The target was a DUF4258 domain-containing protein: MKSTRLTGHAKEQCAERGATEAEVRQAIEQGSREPAKLGRELCRFNFPFGRSWQGNVYAIKQVAPVIKEETDEIVVVTVYTFYF

The starting binder was a nanobody, numbered here sequentially along its chain: EVQLVESGGGLVQPGRSLTLSCAASGFTYSNGLMGWYRQAPGKQRELVAAIIRGTTVYADSVKGRFTISRDNAKNSIYLQMNSLRPEDTALYYCALQVIELVGGTERKYDYWGQGTQVTVSS

Predicted complex (target, then binder):
């Protein structure tokens, strides 16, 4: 029942990379996790997309937050999106 | 080395069914998108169906008729094609797409099978 907090940088990356905060939270709760730099983790969760992004059509948008899990909260350090 | 081997193509009558299989070997990426694409003569290759970790997508033209599934133990995907139409005639390709983050840099890898022919004709 840890709360999840997005840093100011992570919120900016959501807007720039086409992710919503809801999608970020879903990726943390339901997604896969793998090791990232500096003791962090990369989450990944896949969303049907079927739309254009930056001039190309993609079937899947994968929302991939980088998190640091602390005692009382999960901190979202940044957010990647991958388009398949 | 990643290899994709398709099977199950053939000649069938309209309204019948066919199941395509794709076996992957050398695949170590748990977050890979596997899917089926098709190309008819004179047309561009188009996505038919794809699956990644239980998320599926379908082309509008096949929705409700085709079903993609994945068997992780066999490292394989399947395409169940029902109610086949002449318009479904094409060379069907299995594909694997992987996106990794290496040192903070996005790396994209695409792998393709050689294709299996599906022909729907009277």
């Amino acid at each position: 029942m840890k709360s999840t907090r997005l840093t100011g940088h992570a919120k900016e990356q959501c807007a720039e990379r086409g992710a919503t905060e809801a999608e970020v939270r879903q990726a943390i709760e339901q997604g896969s996790r793998e090791p990232a730099k500096l003791g962090r983790e990369l989450c990944r969760f896949n969303f049907p997309f079927g739309r254009s992004w930056q001039g190309n059509v993609y079937a899947i948008k994968q929302v991939a937050p980088v998190i640091k899990e602390e005692t009382d909260e999960i901190v979202v350090v940044t957010v990647y999106t991958f388009y398949f | 080395e990643v290899q994709l081997v398709e099977s199950g193509g053939g000649l069938v009558q309209p309204g019948r069914s066919l199941t395509l299989s794709c076996a992957a070997s050398g695949f170590t990426y748990s977050n890979g998108l596997m899917g089926w694409y098709r190309q008819a003569p004179g047309k561009q290759r188009e996505l038919v169906a794809a699956i990644i970790r239980g998320t599926t997508v379908y082309a509008d033209s096949v929705k409700g008729r085709f079903t993609i599934s994945r068997d992780n133990a066999k490292n394989s995907i399947y395409l169940q094609m029902n109610s086949l139409r002449p318009e479904d005639t094409a060379l069907y390709y299995c594909a694997l797409q992987v996106i990794e983050l290496v040192g903070g840099t996005e790396r994209k890898y695409d792998y393709w099978g050689q294709g299996t022919q599906v022909t729907v004709s009277s």

Every structure described, and every gain, loss or lack of change, was computed rather than measured.

The first candidate combined Ile52→Leu in CDR2 with Ile99→Trp and Lys108→Arg in CDR3. Ile52 had rested against target Asn46, Ile60 and Phe84. Ile99 had touched target Phe82 and Phe84 and hydrogen-bonded through its backbone to target Arg44, while Lys108 had grazed target Tyr83. The candidate was predicted to bind better and became the reference, the design on which further substitutions were made and judged.

Leu52 kept the same neighbours and added a hydrogen bond from its backbone to target Asn46. Trp99 lost the Arg44 bond but still met both phenylalanines, and it and Arg108 each hydrogen-bonded to the backbone of target Tyr83. A broad indole ring plausibly suited this aromatic patch, though the credit could not be divided among the substitutions.

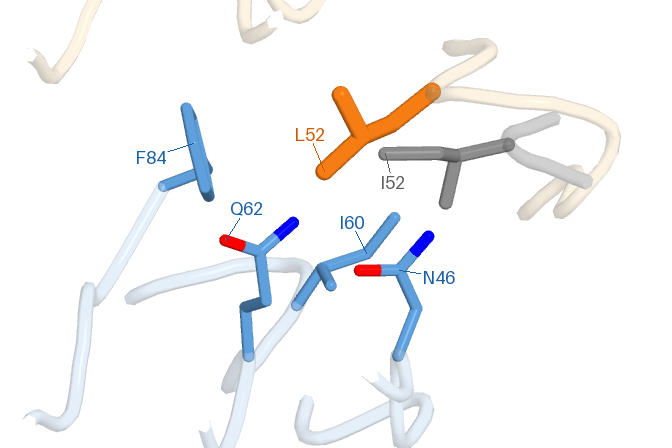
Ile52→Leu, with the old side chain gray, the new one orange, and target Asn46, Ile60, Gln62 and Phe84 blue. These views use one predicted model apiece and draw its polar contacts as dashes; a bond that most other predictions lack is treated as absent in the text.

Next came Leu52→Lys and Val57→Asn in CDR2, where Leu52 had contacted target Asn46, Ile60 and Phe84, and Val57 target Pro48 and Ile60. The pair scored far below the reference. No reliable complex emerged, but placing charged and polar groups against largely nonpolar surface was a likely cause.

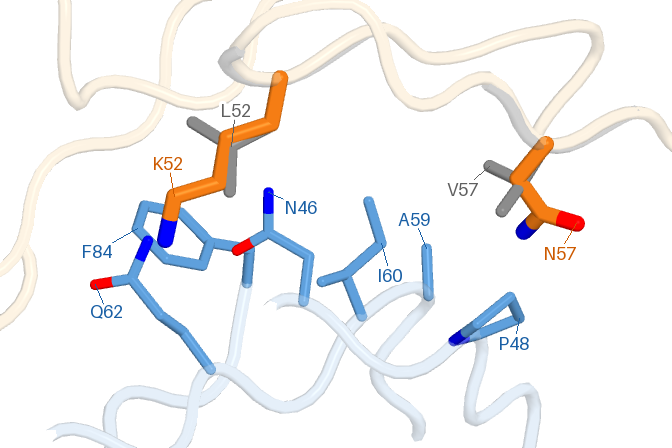
Leu52→Lys and Val57→Asn laid onto the earlier design's pose, near target Asn46, Pro48, Ile60 and Phe84.

Asn31→Gln in CDR1 was paired with Glu106→Tyr in CDR3. Asn31 had lain against target Arg44 and hydrogen-bonded to target Gln62; Glu106 had formed a salt bridge with target Arg17 and touched target Tyr80 and Phe82. The combination was predicted to be harmless but no improvement, and was not kept. Gln31 and Tyr106 preserved the packing without the hydrogen bond or salt bridge, and binder Leu101 left target Tyr80 and Phe82. New contacts, including binder Trp99 with target Tyr83, may have compensated.

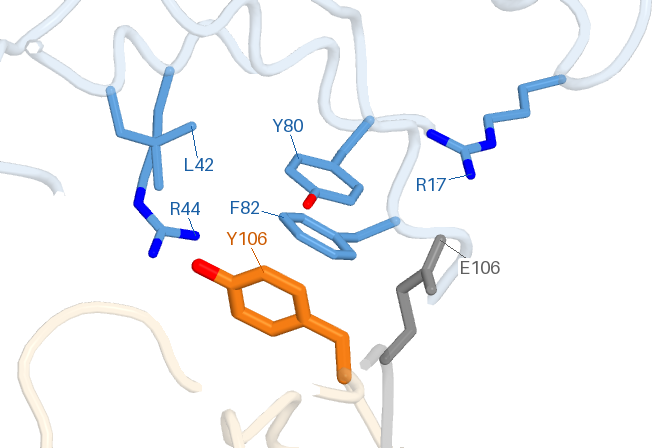
Glu106→Tyr beside target Arg17, Tyr80 and Phe82.

Asn31→Thr alone replaced the same partner of target Arg44 and Gln62. It was expected to reduce affinity. Thr31 lost both contacts and only brushed target Phe84, suggesting that its short, branched side chain could not reach where the amide had.

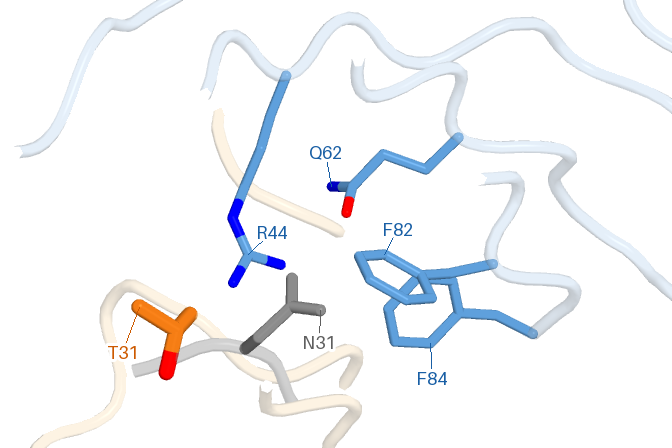
Asn31→Thr near target Arg44, Gln62 and Phe84.

Asn31→Trp changed that position again, together with Arg53→Asn in CDR2. Arg53 had hydrogen-bonded to target Ser32 while lying near the like charge of target Arg44. This candidate was predicted to bind worse. Trp31 touched target Ser32 and Arg44 and bonded to target Glu34 instead of Gln62, while Asn53 scarcely reached target Asn46. Relieving the charge repulsion apparently did not repay the lost interactions.

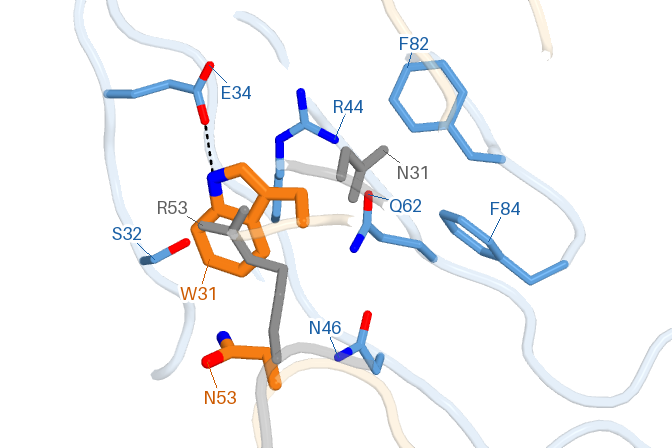
Asn31→Trp and Arg53→Asn with target Ser32, Glu34, Arg44 and Gln62.

Val57→Ser was tried with Gln97→Leu in CDR3. Val57 had sat against target Pro48 and Ile60, and Gln97 against target Phe84. The candidate scored above the reference and replaced it. Ser57 touched target Pro48 and Ala59 and hydrogen-bonded to the Ala59 backbone, and binder framework residue Leu47 also met Ala59. Leu97 stayed on target Phe84. Either the new bond or a more hydrophobic partner for that ring could have explained the gain.

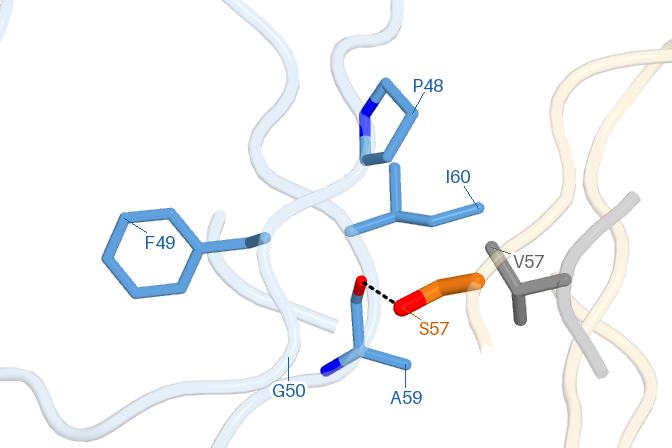
Val57→Ser beside target Pro48, Ala59 and Ile60.

Gly32→Tyr added a side chain at a CDR1 position with no lasting target contact. It was predicted to be helpful and was carried into the reference. Tyr32 only skimmed target Phe84, so direct contact explained little. Binder Thr55 regained a hydrogen bond to the backbone of target Asn46, hinting at an indirect effect on loop shape.

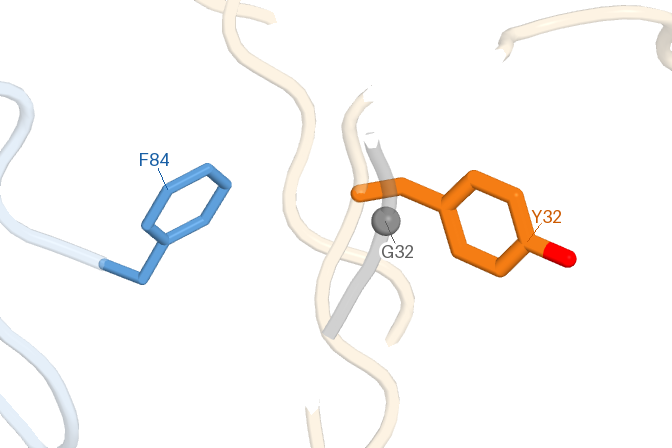
Gly32→Tyr near target Phe84.

Three CDR3 substitutions followed: Trp99→Leu, Leu101→Ser and Gly103→Asn. Trp99 had engaged target Phe82, Tyr83 and Phe84, Leu101 had leaned on target Tyr80, and Gly103 had grazed target Lys37. The result was expected to be a far weaker binder. Leu99 still touched the phenylalanines but lost the Tyr83 hydrogen bond, Ser101 left Tyr80, and Asn103 remained peripheral. Binder Glu106 also lost target Arg17 and Tyr80, so the smaller residues at 99 and 101 may have loosened the whole loop.

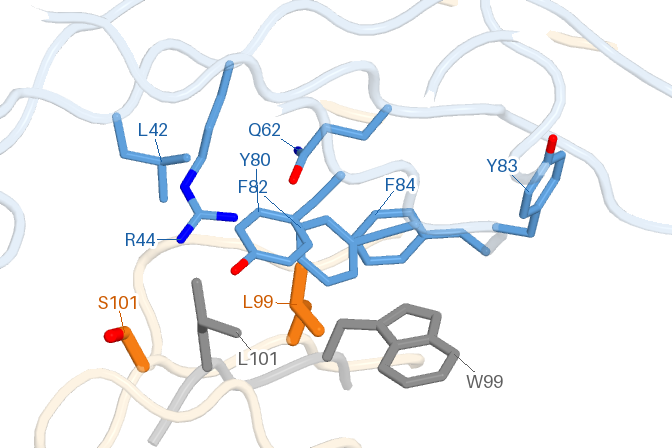
Trp99→Leu and Leu101→Ser with target Tyr80, Phe82, Tyr83 and Phe84.

Trp99→Val altered only the residue spanning target Phe82, Tyr83 and Phe84. It scored below the reference. Valine reached both phenylalanines but, like leucine, had no side-chain donor for the Tyr83 backbone. Binder Leu97 lost target Phe84, and binder Glu106 again lost target Arg17 and Tyr80. Tryptophan thus seemed both to supply a hydrogen bond and to position its neighbours.

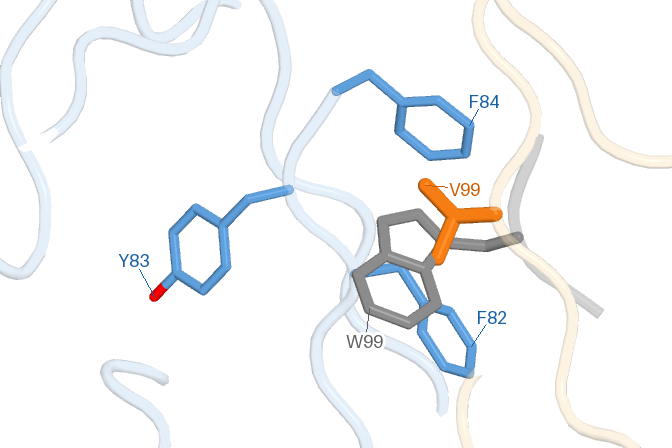
Trp99→Val against target Phe82, Tyr83 and Phe84.

Leu52→Lys was then made alone, at the site bounded by target Asn46, Ile60 and Phe84. It was predicted to be very harmful. Lys52 retained Asn46 and Phe84 but lost Ile60, and binder Thr55 lost its hydrogen bond. The probable cost was stripping water from a charged group between hydrophobic side chains.

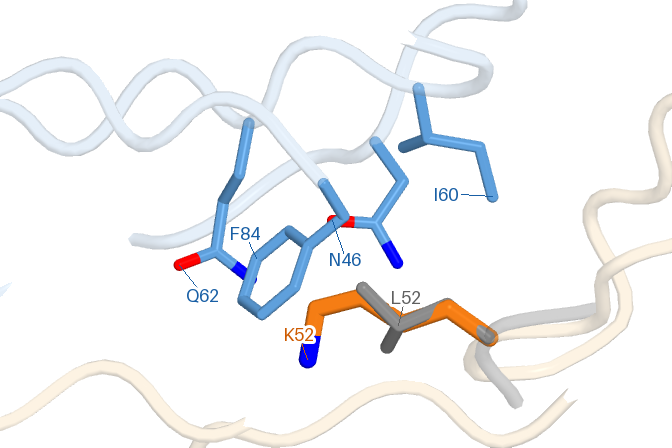
Leu52→Lys among target Asn46, Ile60 and Phe84.

Another candidate carried Thr56→Met and Ser57→Gly in CDR2, plus Leu101→Met. Thr56 had lightly touched target Pro48, Ser57 had bonded to target Ala59, and Leu101 had contacted target Tyr80. Together they were expected to reduce affinity. The binder shifted on the target, with only glancing contacts from Met56 and Gly57 and no persistent one from Met101. Losing the serine hydroxyl may have mattered, but the shift obscured individual effects.

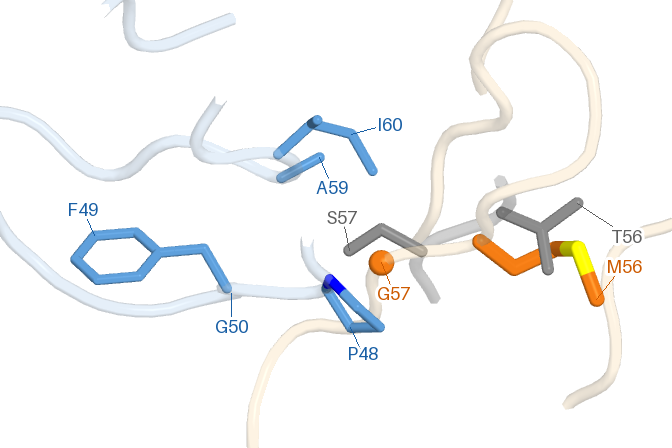
Ser57→Gly and Thr56→Met near target Pro48, Ala59 and Ile60.

Asn31→Tyr, Thr55→Trp and Leu101→Ala involved all three loops. Asn31 had met target Arg44 and Gln62, and Leu101 target Tyr80. Thr55, in CDR2, had nestled among target Asn46, Phe47, Pro48 and Ile60, bonding to the Asn46 backbone. The candidate was predicted to bind far worse. It could not be placed on the target with confidence, leaving no contacts to explain the loss.

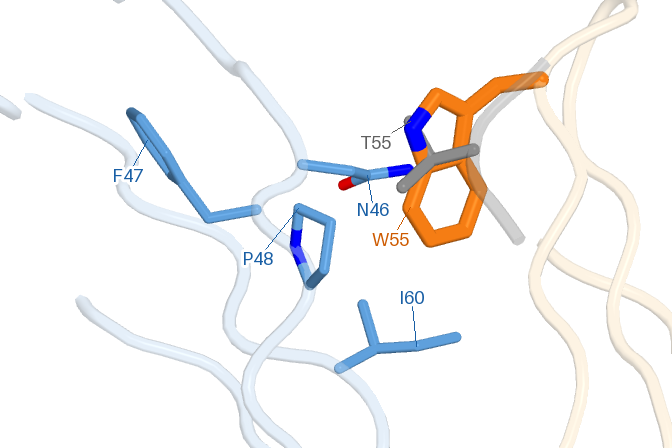
Thr55→Trp with target Asn46, Phe47, Pro48 and Ile60.

On its own, Thr55→Trp replaced that small, hydrogen-bonded neighbour of target Asn46. It scored below the reference. Trp55 touched the same four target residues without the bond, while binder Ser57 lost target Ala59 and binder Leu33 lost target Ile60. The bulky ring probably displaced nearby contacts.

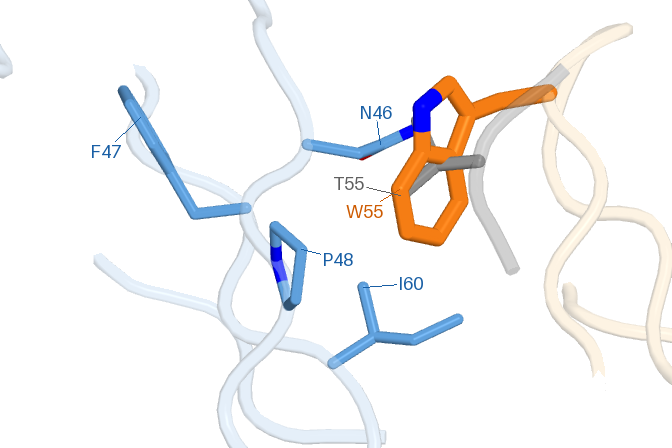
Thr55→Trp as a single substitution, beside target Asn46, Phe47, Pro48 and Ile60.

Leu52→Ile, Thr55→Val and Leu97→Ala were made together. Leu52 and Thr55 had shared target Asn46 and Ile60, and both leucines had touched target Phe84. This combination was expected to reduce affinity greatly, and it yielded no dependable binding geometry. Removing the threonine hydroxyl and trimming position 97 were plausible causes, though neither was isolated.

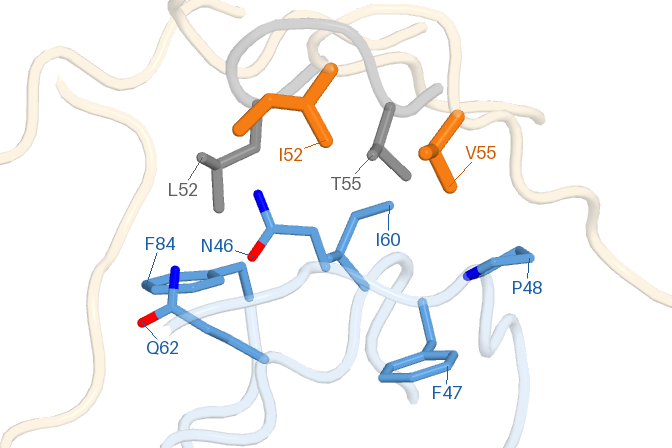
Thr55→Val and Leu52→Ile near target Asn46, Pro48, Ile60 and Phe84.

Leu52→Ile alone restored the starting residue next to target Asn46, Ile60 and Phe84. It scored about level with the reference, which was retained. Ile52 kept all three neighbours; binder Thr55 lost its hydrogen bond, while binder Ser57 gained contact with target Ile60. Either aliphatic isomer evidently fitted, suggesting that the first candidate owed more to its CDR3 substitutions.

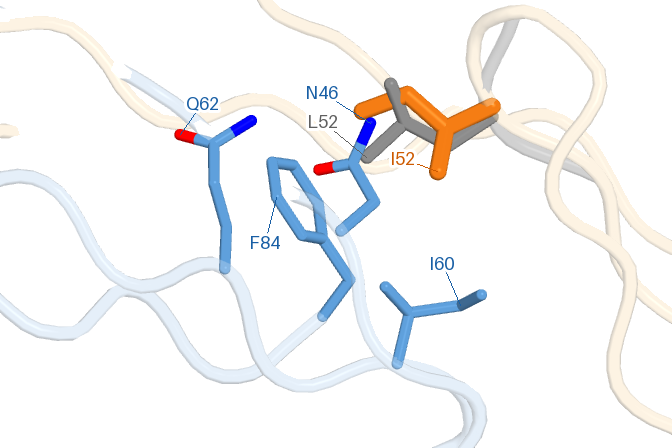
Leu52→Ile among target Asn46, Ile60 and Phe84.

Leu101→Asp and Glu106→Trp changed two neighbours of target Tyr80, of which Glu106 had also engaged target Arg17 and Phe82. The pair was predicted to be harmful. Trp106 covered target Leu42, Tyr80 and Phe82 but could form no salt bridge, and Asp101 made no sustained contact. The added aromatic surface apparently fell short of offsetting those losses.

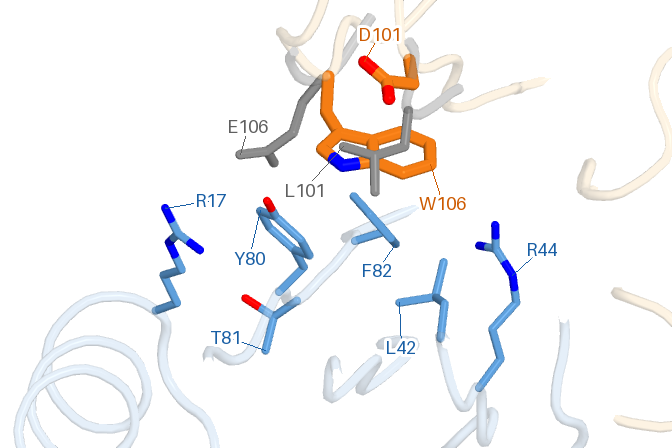
Glu106→Trp and Leu101→Asp with target Arg17, Leu42, Tyr80 and Phe82.

Leu101→Trp enlarged the side chain resting on target Tyr80. The candidate was expected to be a weaker binder. Trp101 still touched Tyr80, but binder Glu106 lost both that ring and its salt bridge to target Arg17, perhaps because the indole crowded it aside.

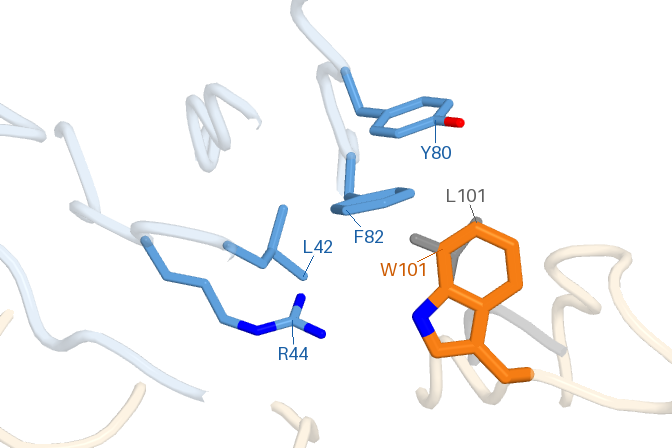
Leu101→Trp near target Leu42, Arg44, Tyr80 and Phe82.

The best design overall was the reference carrying Gly32→Tyr, Ile52→Leu, Val57→Ser, Gln97→Leu, Ile99→Trp and Lys108→Arg. It had a confidently modelled interface and was predicted to bind far better than the starting nanobody.

Its sequence was: EVQLVESGGGLVQPGRSLTLSCAASGFTYSNYLMGWYRQAPGKQRELVAAILRGTTSYADSVKGRFTISRDNAKNSIYLQMNSLRPEDTALYYCALLVWELVGGTERRYDYWGQGTQVTVSS

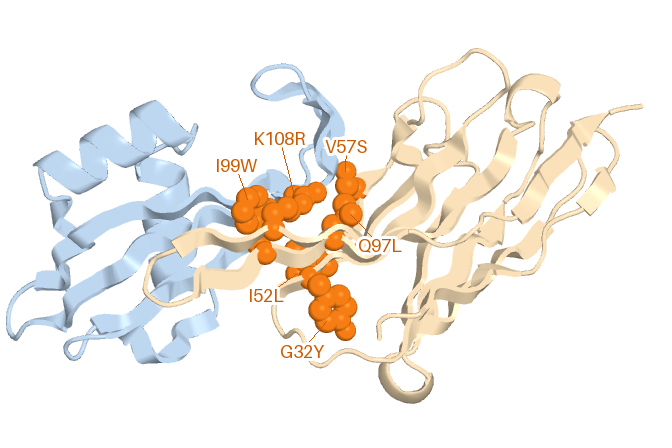
The whole final complex, with the target pale blue, the binder pale orange and side chains differing from the start as orange spheres.

Against this target, the predictions favored hydrophobic cover for its Ile60, Tyr80, Phe82 and Phe84, bordered by hydrogen bonds to its backbone. On the binder, that cover came from Leu33, leucine or isoleucine at 52, leucines at 97 and 101, and tryptophan at 99. Small hydroxyl-bearing residues at 55 and 57 bonded to the backbone of target Asn46 and Ala59, while binder Trp99 and Arg108 bonded to that of target Tyr83. Tyrosine at binder position 32 was favored despite little direct contact. Binder Asn31 and Glu106 supplied polar links to target Gln62 and Arg17, although glutamine and tyrosine were tolerated there as a pair.

The predictions disfavored lysine at binder position 52 most strongly among single substitutions, and also threonine at 31, valine at 99 and tryptophan at 55 or 101. Extra bulk was best avoided where it cost neighbouring residues their contacts.